# A nanobody on the strands and loops of a peptidase domain

The surface this nanobody covered combined an acidic loop near the target's N-terminus with neighboring strands, where hydrophobic side chains lay among arginines and glutamates. The target was a peptidase S24/S26A/S26B/S26C domain-containing protein from Micromonosporaceae. Every structure and outcome here reflects a prediction model's view of the interface, and none was measured in a lab.

Target sequence: MTIPADQDPDDELALPEALVGHGTLFALTVRGDSMIGAAIRDGDIVVVRRQQTADSGDIVAALVDGETTVAGYRVRDGRAELVPRNPAYDAIPGEGAEILGKVVSVVRRI

Starting nanobody: QVQLVESGGGLVQVGGSLRLSCVVSGSTYNIIFVGWYRQAPGKRREMVADILGTSNTNYAGSVKGRFTISRDNAKKTSYLQMNNVKPEDTGVYYCRLIGSRLYWGQGTQVTVSS

Numbering runs sequentially along each chain, without an antibody scheme. All substitutions were in the binder's three recognition loops, CDR1 to CDR3, and each variant was built from and compared with the best design so far.

## CDR3 and the charged contacts

The variant combining p.Asp50Glu, p.Arg96Lys, p.Ser100Ala and p.Arg101Gly showed a large loss of predicted affinity. Binder Asp50 in CDR2 had formed a salt bridge with target Arg50, while in CDR3, Arg96 and Arg101 had paired with target Glu98 and Glu67, and Ser100 had hydrogen-bonded through its backbone to target Thr68. No reliable pose emerged. Changing the reach of some charges while deleting another may have been too disruptive.

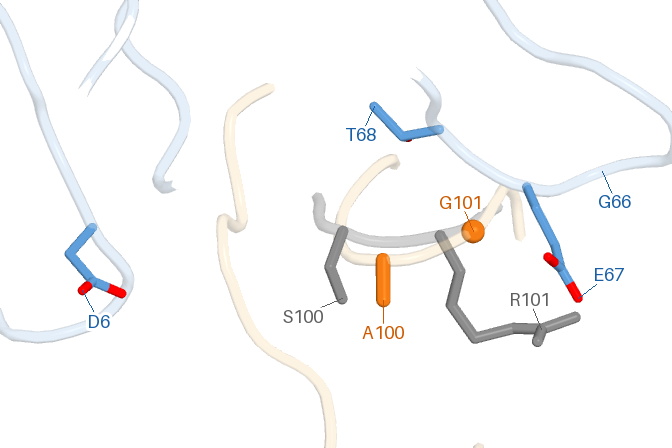
Binder p.Ser100Ala and p.Arg101Gly near target Glu67 and Thr68, with old side chains gray, new ones orange and target residues blue. Dashes in these pictures mark polar contacts in a single prediction; the text goes by what most predictions agree on, which may be fewer bonds.

Introducing p.Tyr29Asp, p.Gly99Ala, p.Ser100Asp and p.Arg101Tyr brought a steep decline in predicted binding. Binder Tyr29 in CDR1 had rested on target Pro9, and the backbone of binder Gly99 had bonded to target Thr68. The variant could not be placed confidently, and no single substitution could be blamed.

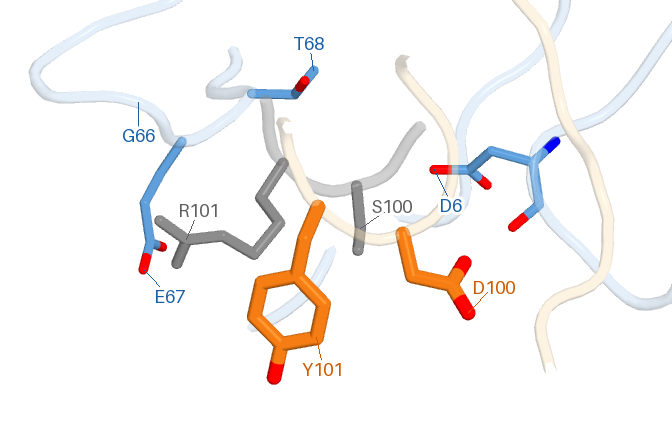
Binder p.Arg101Tyr and p.Ser100Asp, overlaid on the earlier pose near target Glu67 and Thr68.

The predicted effect of p.Tyr29Asn, p.Phe33Asp and p.Asp50Gln was strongly unfavorable. Binder Phe33 in CDR1 had lain against target Phe26 and Arg50. The new pose was uncertain, plausibly because a charge replaced that aromatic ring while the neighboring salt bridge lost its acid.

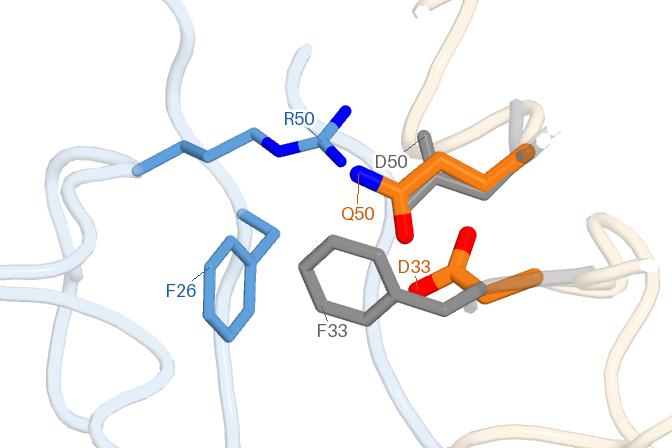
Binder p.Phe33Asp and p.Asp50Gln, overlaid on the earlier pose beside target Phe26 and Arg50.

Judged against the best design so far, p.Asn58Glu greatly diminished predicted binding. Binder Asn58 in CDR2 had only grazed target Arg50. An acid might seem to suit that neighbor, yet no dependable pose resulted, and the contacts did not explain why.

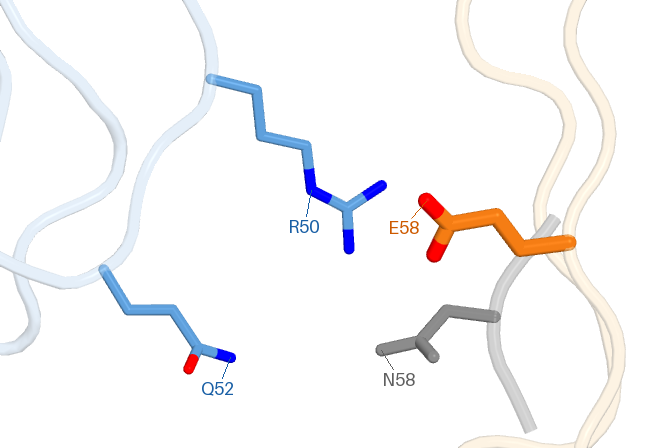
Binder p.Asn58Glu near target Arg50 and Gln52.

## Binder position 100 and CDR1

Against the target, the p.Ser100Arg variant was predicted to perform better, and it became the best design so far. The arginine kept the backbone hydrogen bonds to target Thr68 and added packing against target Arg31. That extra contact may have outweighed the cost of bringing like charges together.

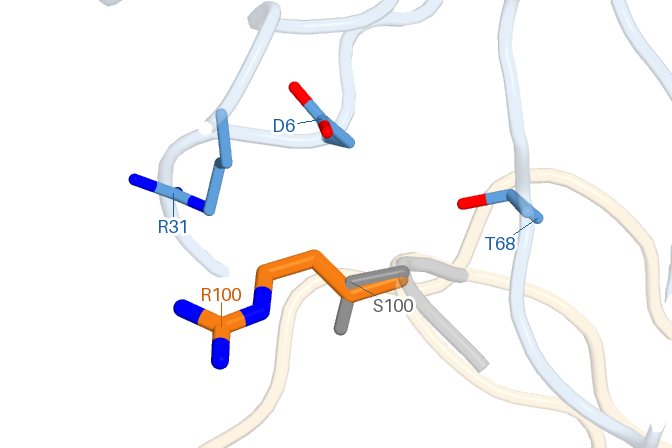
Binder p.Ser100Arg among target Asp6, Arg31 and Thr68.

With p.Thr28Phe, p.Asn30Asp, p.Arg101Gly and p.Leu102Ala on the binder, predicted binding fell sharply. Binder Thr28 had no stable partner, but Asn30 had touched target Asp6, and Leu102 had packed against target Leu63 and Gly66, bonding to the latter's backbone. No convincing pose was found. Placing an acid beside the acidic loop and stripping CDR3 of side chains were both plausible costs.

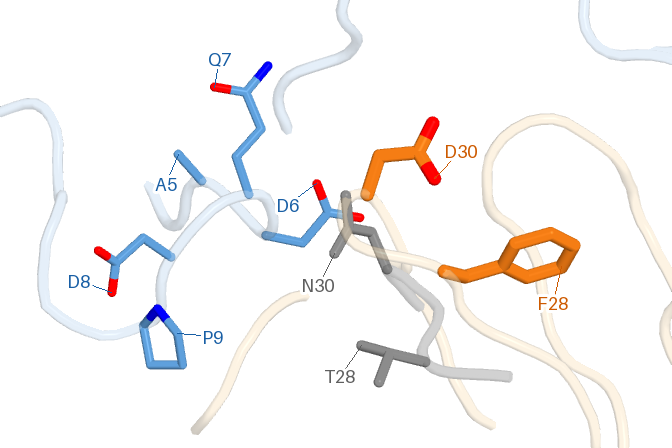
Binder p.Asn30Asp and p.Thr28Phe beside the target loop from Ala5 to Pro9.

The variant carrying p.Thr28Gly, p.Tyr29Phe and p.Asn58Glu came out near parity in predicted affinity and was not kept. Neither new CDR1 residue held a lasting contact, although binder Tyr29 had brushed target Asp8. This time binder Glu58 formed a salt bridge with target Arg50, without net benefit. Its earlier effect apparently depended on the surrounding sequence.

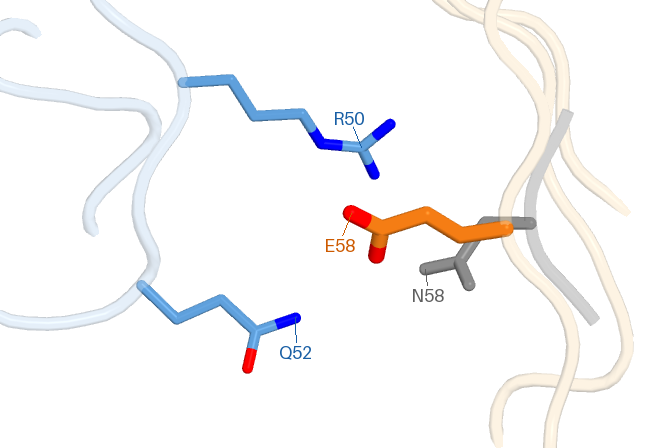
Binder p.Asn58Glu with target Arg50 and Gln52.

Introducing p.Tyr29Lys, p.Asn30His and p.Arg101Tyr improved predicted binding, and all three were carried forward. Where binder Asn30 had touched only target Asp6, histidine lay along Asp6, Gln7 and Asp8 and hydrogen-bonded to Asp8 and Asp11, as suits a hydrogen-bond donor among acids. Binder Lys29 found no steady partner, and Leu52 lost contact with target Thr24. Binder Tyr101 still packed against target Glu67, while Arg100 took over the salt bridge. The histidine's contacts and this handover could both have contributed.

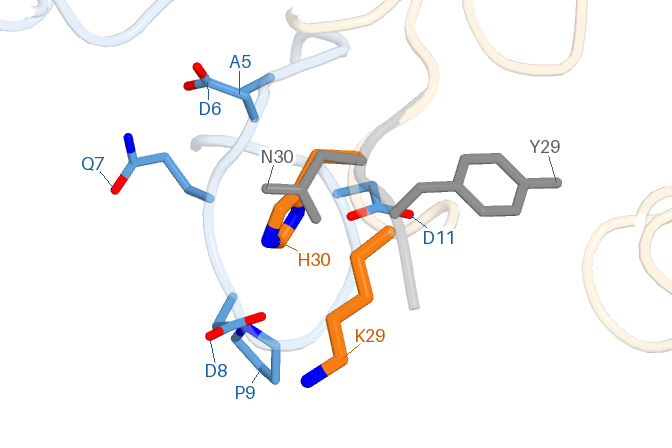
Binder p.Asn30His and p.Tyr29Lys near target Asp6, Gln7, Asp8 and Asp11.

## CDR2 and the surface around target Phe26

The computed effect of p.Gly53Tyr, p.Asn56Ser, p.Gly99Ser and p.Leu102His on binding was heavily unfavorable. In CDR2, Gly53 had scarcely reached target Pro4, whereas tyrosine packed against target Gln7 and Phe26 and bonded to the Ala27 backbone. Binder Ser56 lost asparagine's hydrogen bond to target Thr24, while Ser99 and His102 preserved their predecessors' contacts. Binder Ile32 gained target Leu28, but His30 let go of target Asp6 and Asp8. Perhaps the bulky tyrosine gained its contacts at the histidine's expense.

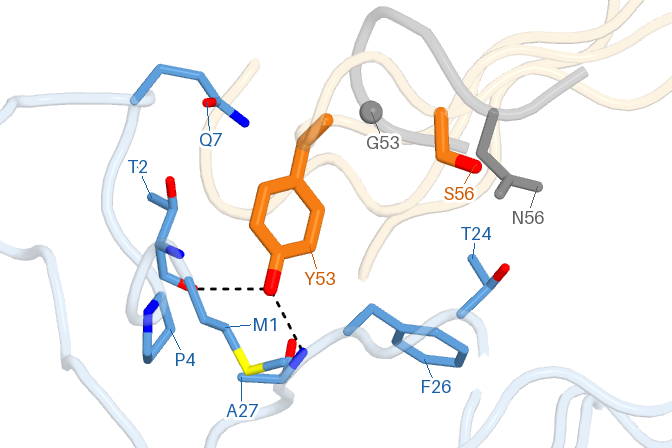
Binder p.Gly53Tyr and p.Asn56Ser near target Gln7, Thr24, Phe26 and Ala27.

Relative to the best design so far, p.Ile32Pro, p.Leu52Pro, p.Tyr101Leu and p.Leu102Val greatly weakened predicted binding. Binder Ile32 in CDR1 had covered target Ala5, Asp6 and Phe26, and binder Leu52 in CDR2 had covered target Pro4, Phe26 and Arg50. The complex was left unresolved. Proline restricts the backbone and may have distorted both loops, though the CDR3 changes beside target Gly66 and Glu67 could also have mattered.

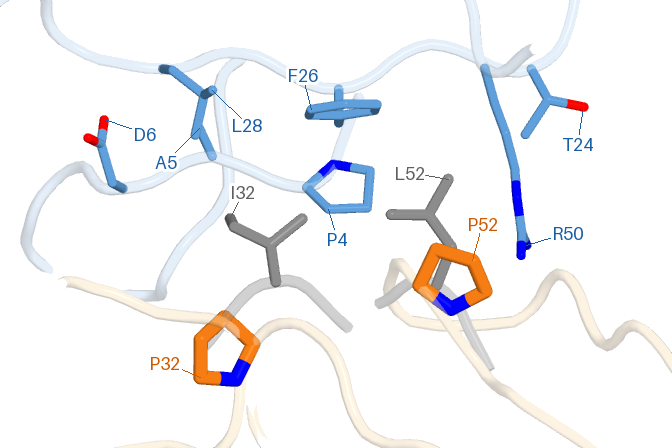
Binder p.Ile32Pro and p.Leu52Pro, overlaid on the earlier pose around target Pro4, Phe26 and Arg50.

The p.Asn56Ser variant was predicted to perform about on par with the best design so far and was not adopted. The shorter serine gave up packing and hydrogen bonding with target Thr24, retaining only a glancing touch. That interaction therefore appeared dispensable.

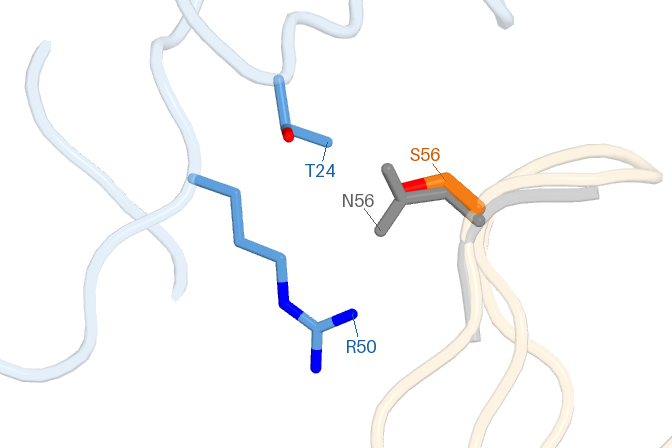
Binder p.Asn56Ser near target Thr24 and Arg50.

With p.Phe33Ile, p.Asp50Ser and p.Leu102Phe on the binder, modelled binding was far down. Binder Ile33 reached target Arg50 but no longer Phe26, and binder Ser50 reduced the salt bridge to a hydrogen bond. Binder Phe102 added contact with target Glu67, and Ile32 with target Pro4, while binder Arg100 lost a backbone bond to target Thr68. The added packing seemingly could not replace the aromatic contact and charge pair.

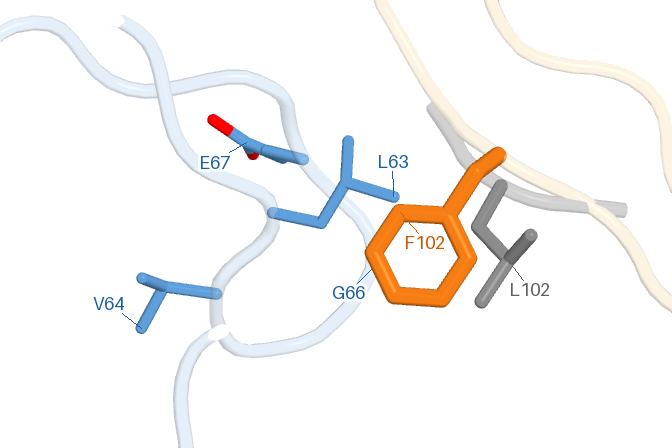
Binder p.Leu102Phe beside target Leu63, Gly66 and Glu67.

## The CDR3 tip and the hydrophobic patch

The p.Arg100Thr variant gave a large loss of predicted affinity and no trustworthy pose. Threonine could supply neither arginine's salt bridge to target Glu67 nor its long reach along target Arg31. Since serine had supported a pose in the starting design, threonine's branching may also have hindered the backbone bonds to target Thr68.

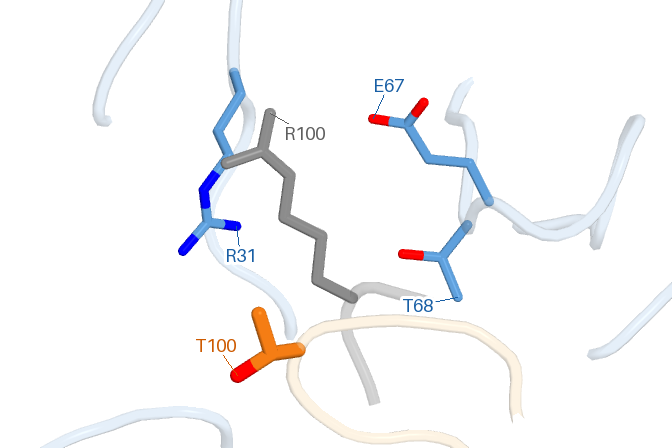
Binder p.Arg100Thr, overlaid on the earlier pose near target Arg31, Glu67 and Thr68.

Introducing p.Ile32Leu, p.Gly53Ala, p.Arg96Phe and p.Arg100Thr produced a severe decline in expected binding, again without a credible pose. Binder Phe96 could not maintain the salt bridge to target Glu98. However, p.Arg100Thr alone had already caused a large drop, so little could be learned about its companions.

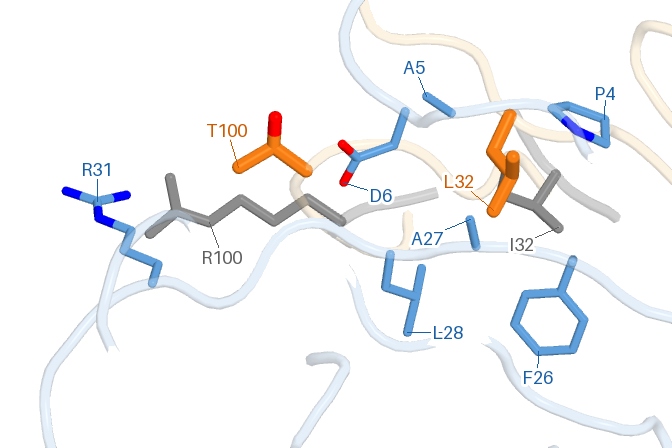
Binder p.Ile32Leu and p.Arg100Thr with target Phe26, Leu28 and Arg31.

The predicted effect of p.His30Arg, p.Asp50Ser, p.Arg100Gln and p.Leu102His was very unfavorable, and the binder's placement was unclear. The substitutions replaced the histidine on the acidic loop and removed the charges paired with target Arg50 and Glu67. Any of these could have contributed.

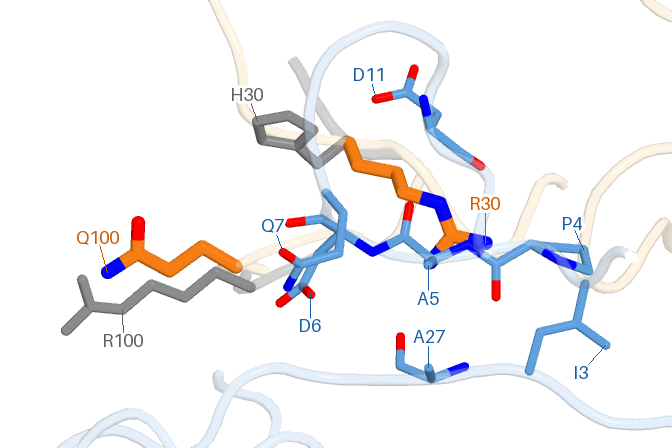
Binder p.His30Arg and p.Arg100Gln, overlaid on the earlier pose with target Asp6, Gln7 and Asp11.

Judged against the best design so far, p.Thr28Val, p.Ile32Leu, p.Asn56Ser and p.Ile98Val improved predicted binding, and all four were kept. Binder Leu32 retained target Ala5 and Phe26 and exchanged Asp6 for Pro4 and Leu28, a more hydrophobic set of neighbors. In CDR3, Val98 kept isoleucine's contact with target Leu63 but lost Leu100. Binder Val28 made no steady contact, Ser56 only skimmed target Thr24 and Arg50, and His30 lost its bond to target Asp8. Leucine's fit was a plausible source of the gain, but it was never tested alone.

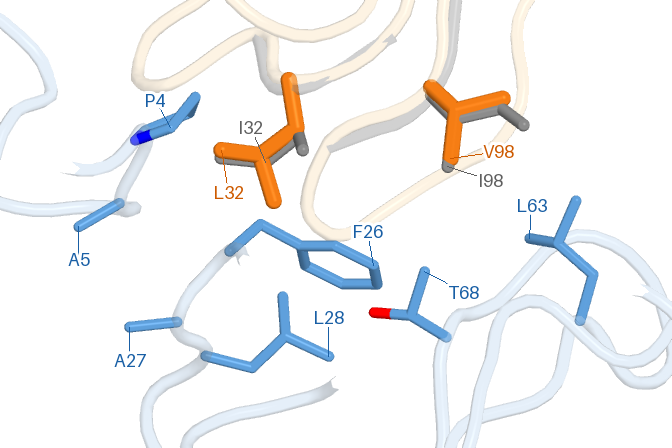
Binder p.Ile32Leu and p.Ile98Val among target Pro4, Phe26, Leu28 and Leu63.

The variant with p.Asn58Glu, p.Gly99Ala and p.Arg100Asp was predicted to perform far worse than the best design so far. Binder Glu58 and Asp100 formed salt bridges with target Arg50 and Arg31, respectively, but the bridge to target Glu67 disappeared and binder Ala99 lost glycine's bond to target Thr68. Binder His30 gained a bond to target Arg31 while releasing Asp8 and Asp11, and binder Leu32 left target Pro4. The new charge pairs apparently did not offset these losses.

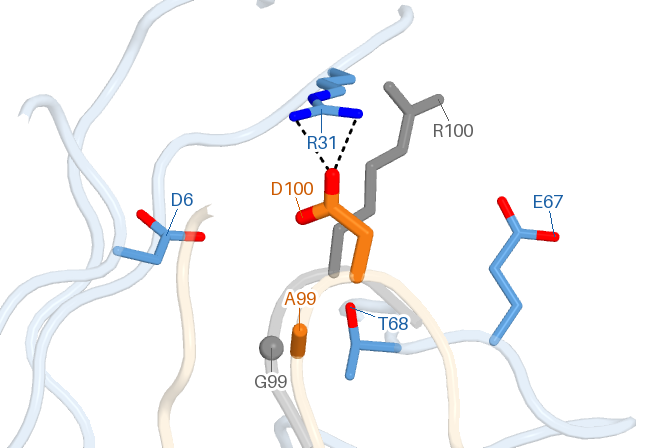
Binder p.Arg100Asp and p.Gly99Ala near target Arg31, Glu67 and Thr68.

## What this target wants

The overall best design carried p.Thr28Val, p.Tyr29Lys, p.Asn30His, p.Ile32Leu, p.Asn56Ser, p.Ile98Val, p.Ser100Arg and p.Arg101Tyr. It had a confidently modelled interface and far better predicted binding than the start.

Final nanobody: QVQLVESGGGLVQVGGSLRLSCVVSGSVKHILFVGWYRQAPGKRREMVADILGTSSTNYAGSVKGRFTISRDNAKKTSYLQMNNVKPEDTGVYYCRLVGRYLYWGQGTQVTVSS

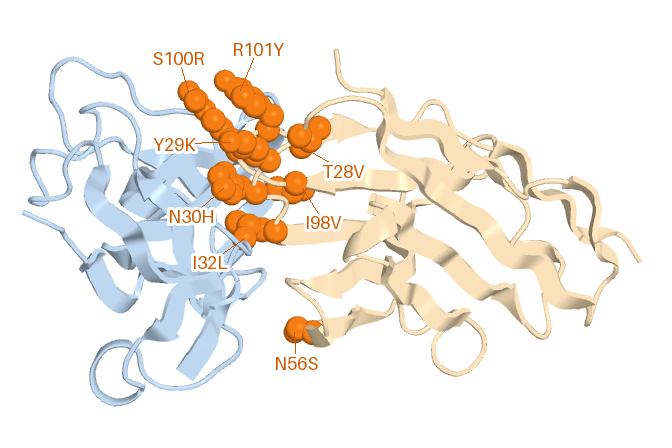
The whole final complex, with the target pale blue, the binder pale orange and side chains differing from the start as orange spheres.

The predictions favored hydrophobic binder residues Leu32, Phe33 and Leu52 around target Phe26, with His30 along the acidic loop. They favored retaining binder Asp50 opposite target Arg50 and binder Arg96 opposite target Glu98. In CDR3, the preferred arrangement put Val98 on target Leu63, Tyr101 against target Glu67, and the backbones of Gly99, Arg100 and Leu102 against target Thr68 and Gly66. Arginine at binder position 100, which came to pair with target Glu67, was the only substitution shown to help on its own.

Binder positions 28, 29 and 56 appeared more forgiving. The predictions argued against threonine at position 100 and, less directly because they came in groups, against prolines at 32 and 52, bulk at 53, and losing the ring at 33 or the acid at 50. Extra salt bridges did not guarantee a better predicted binder: glutamate at position 58 never featured in an improvement.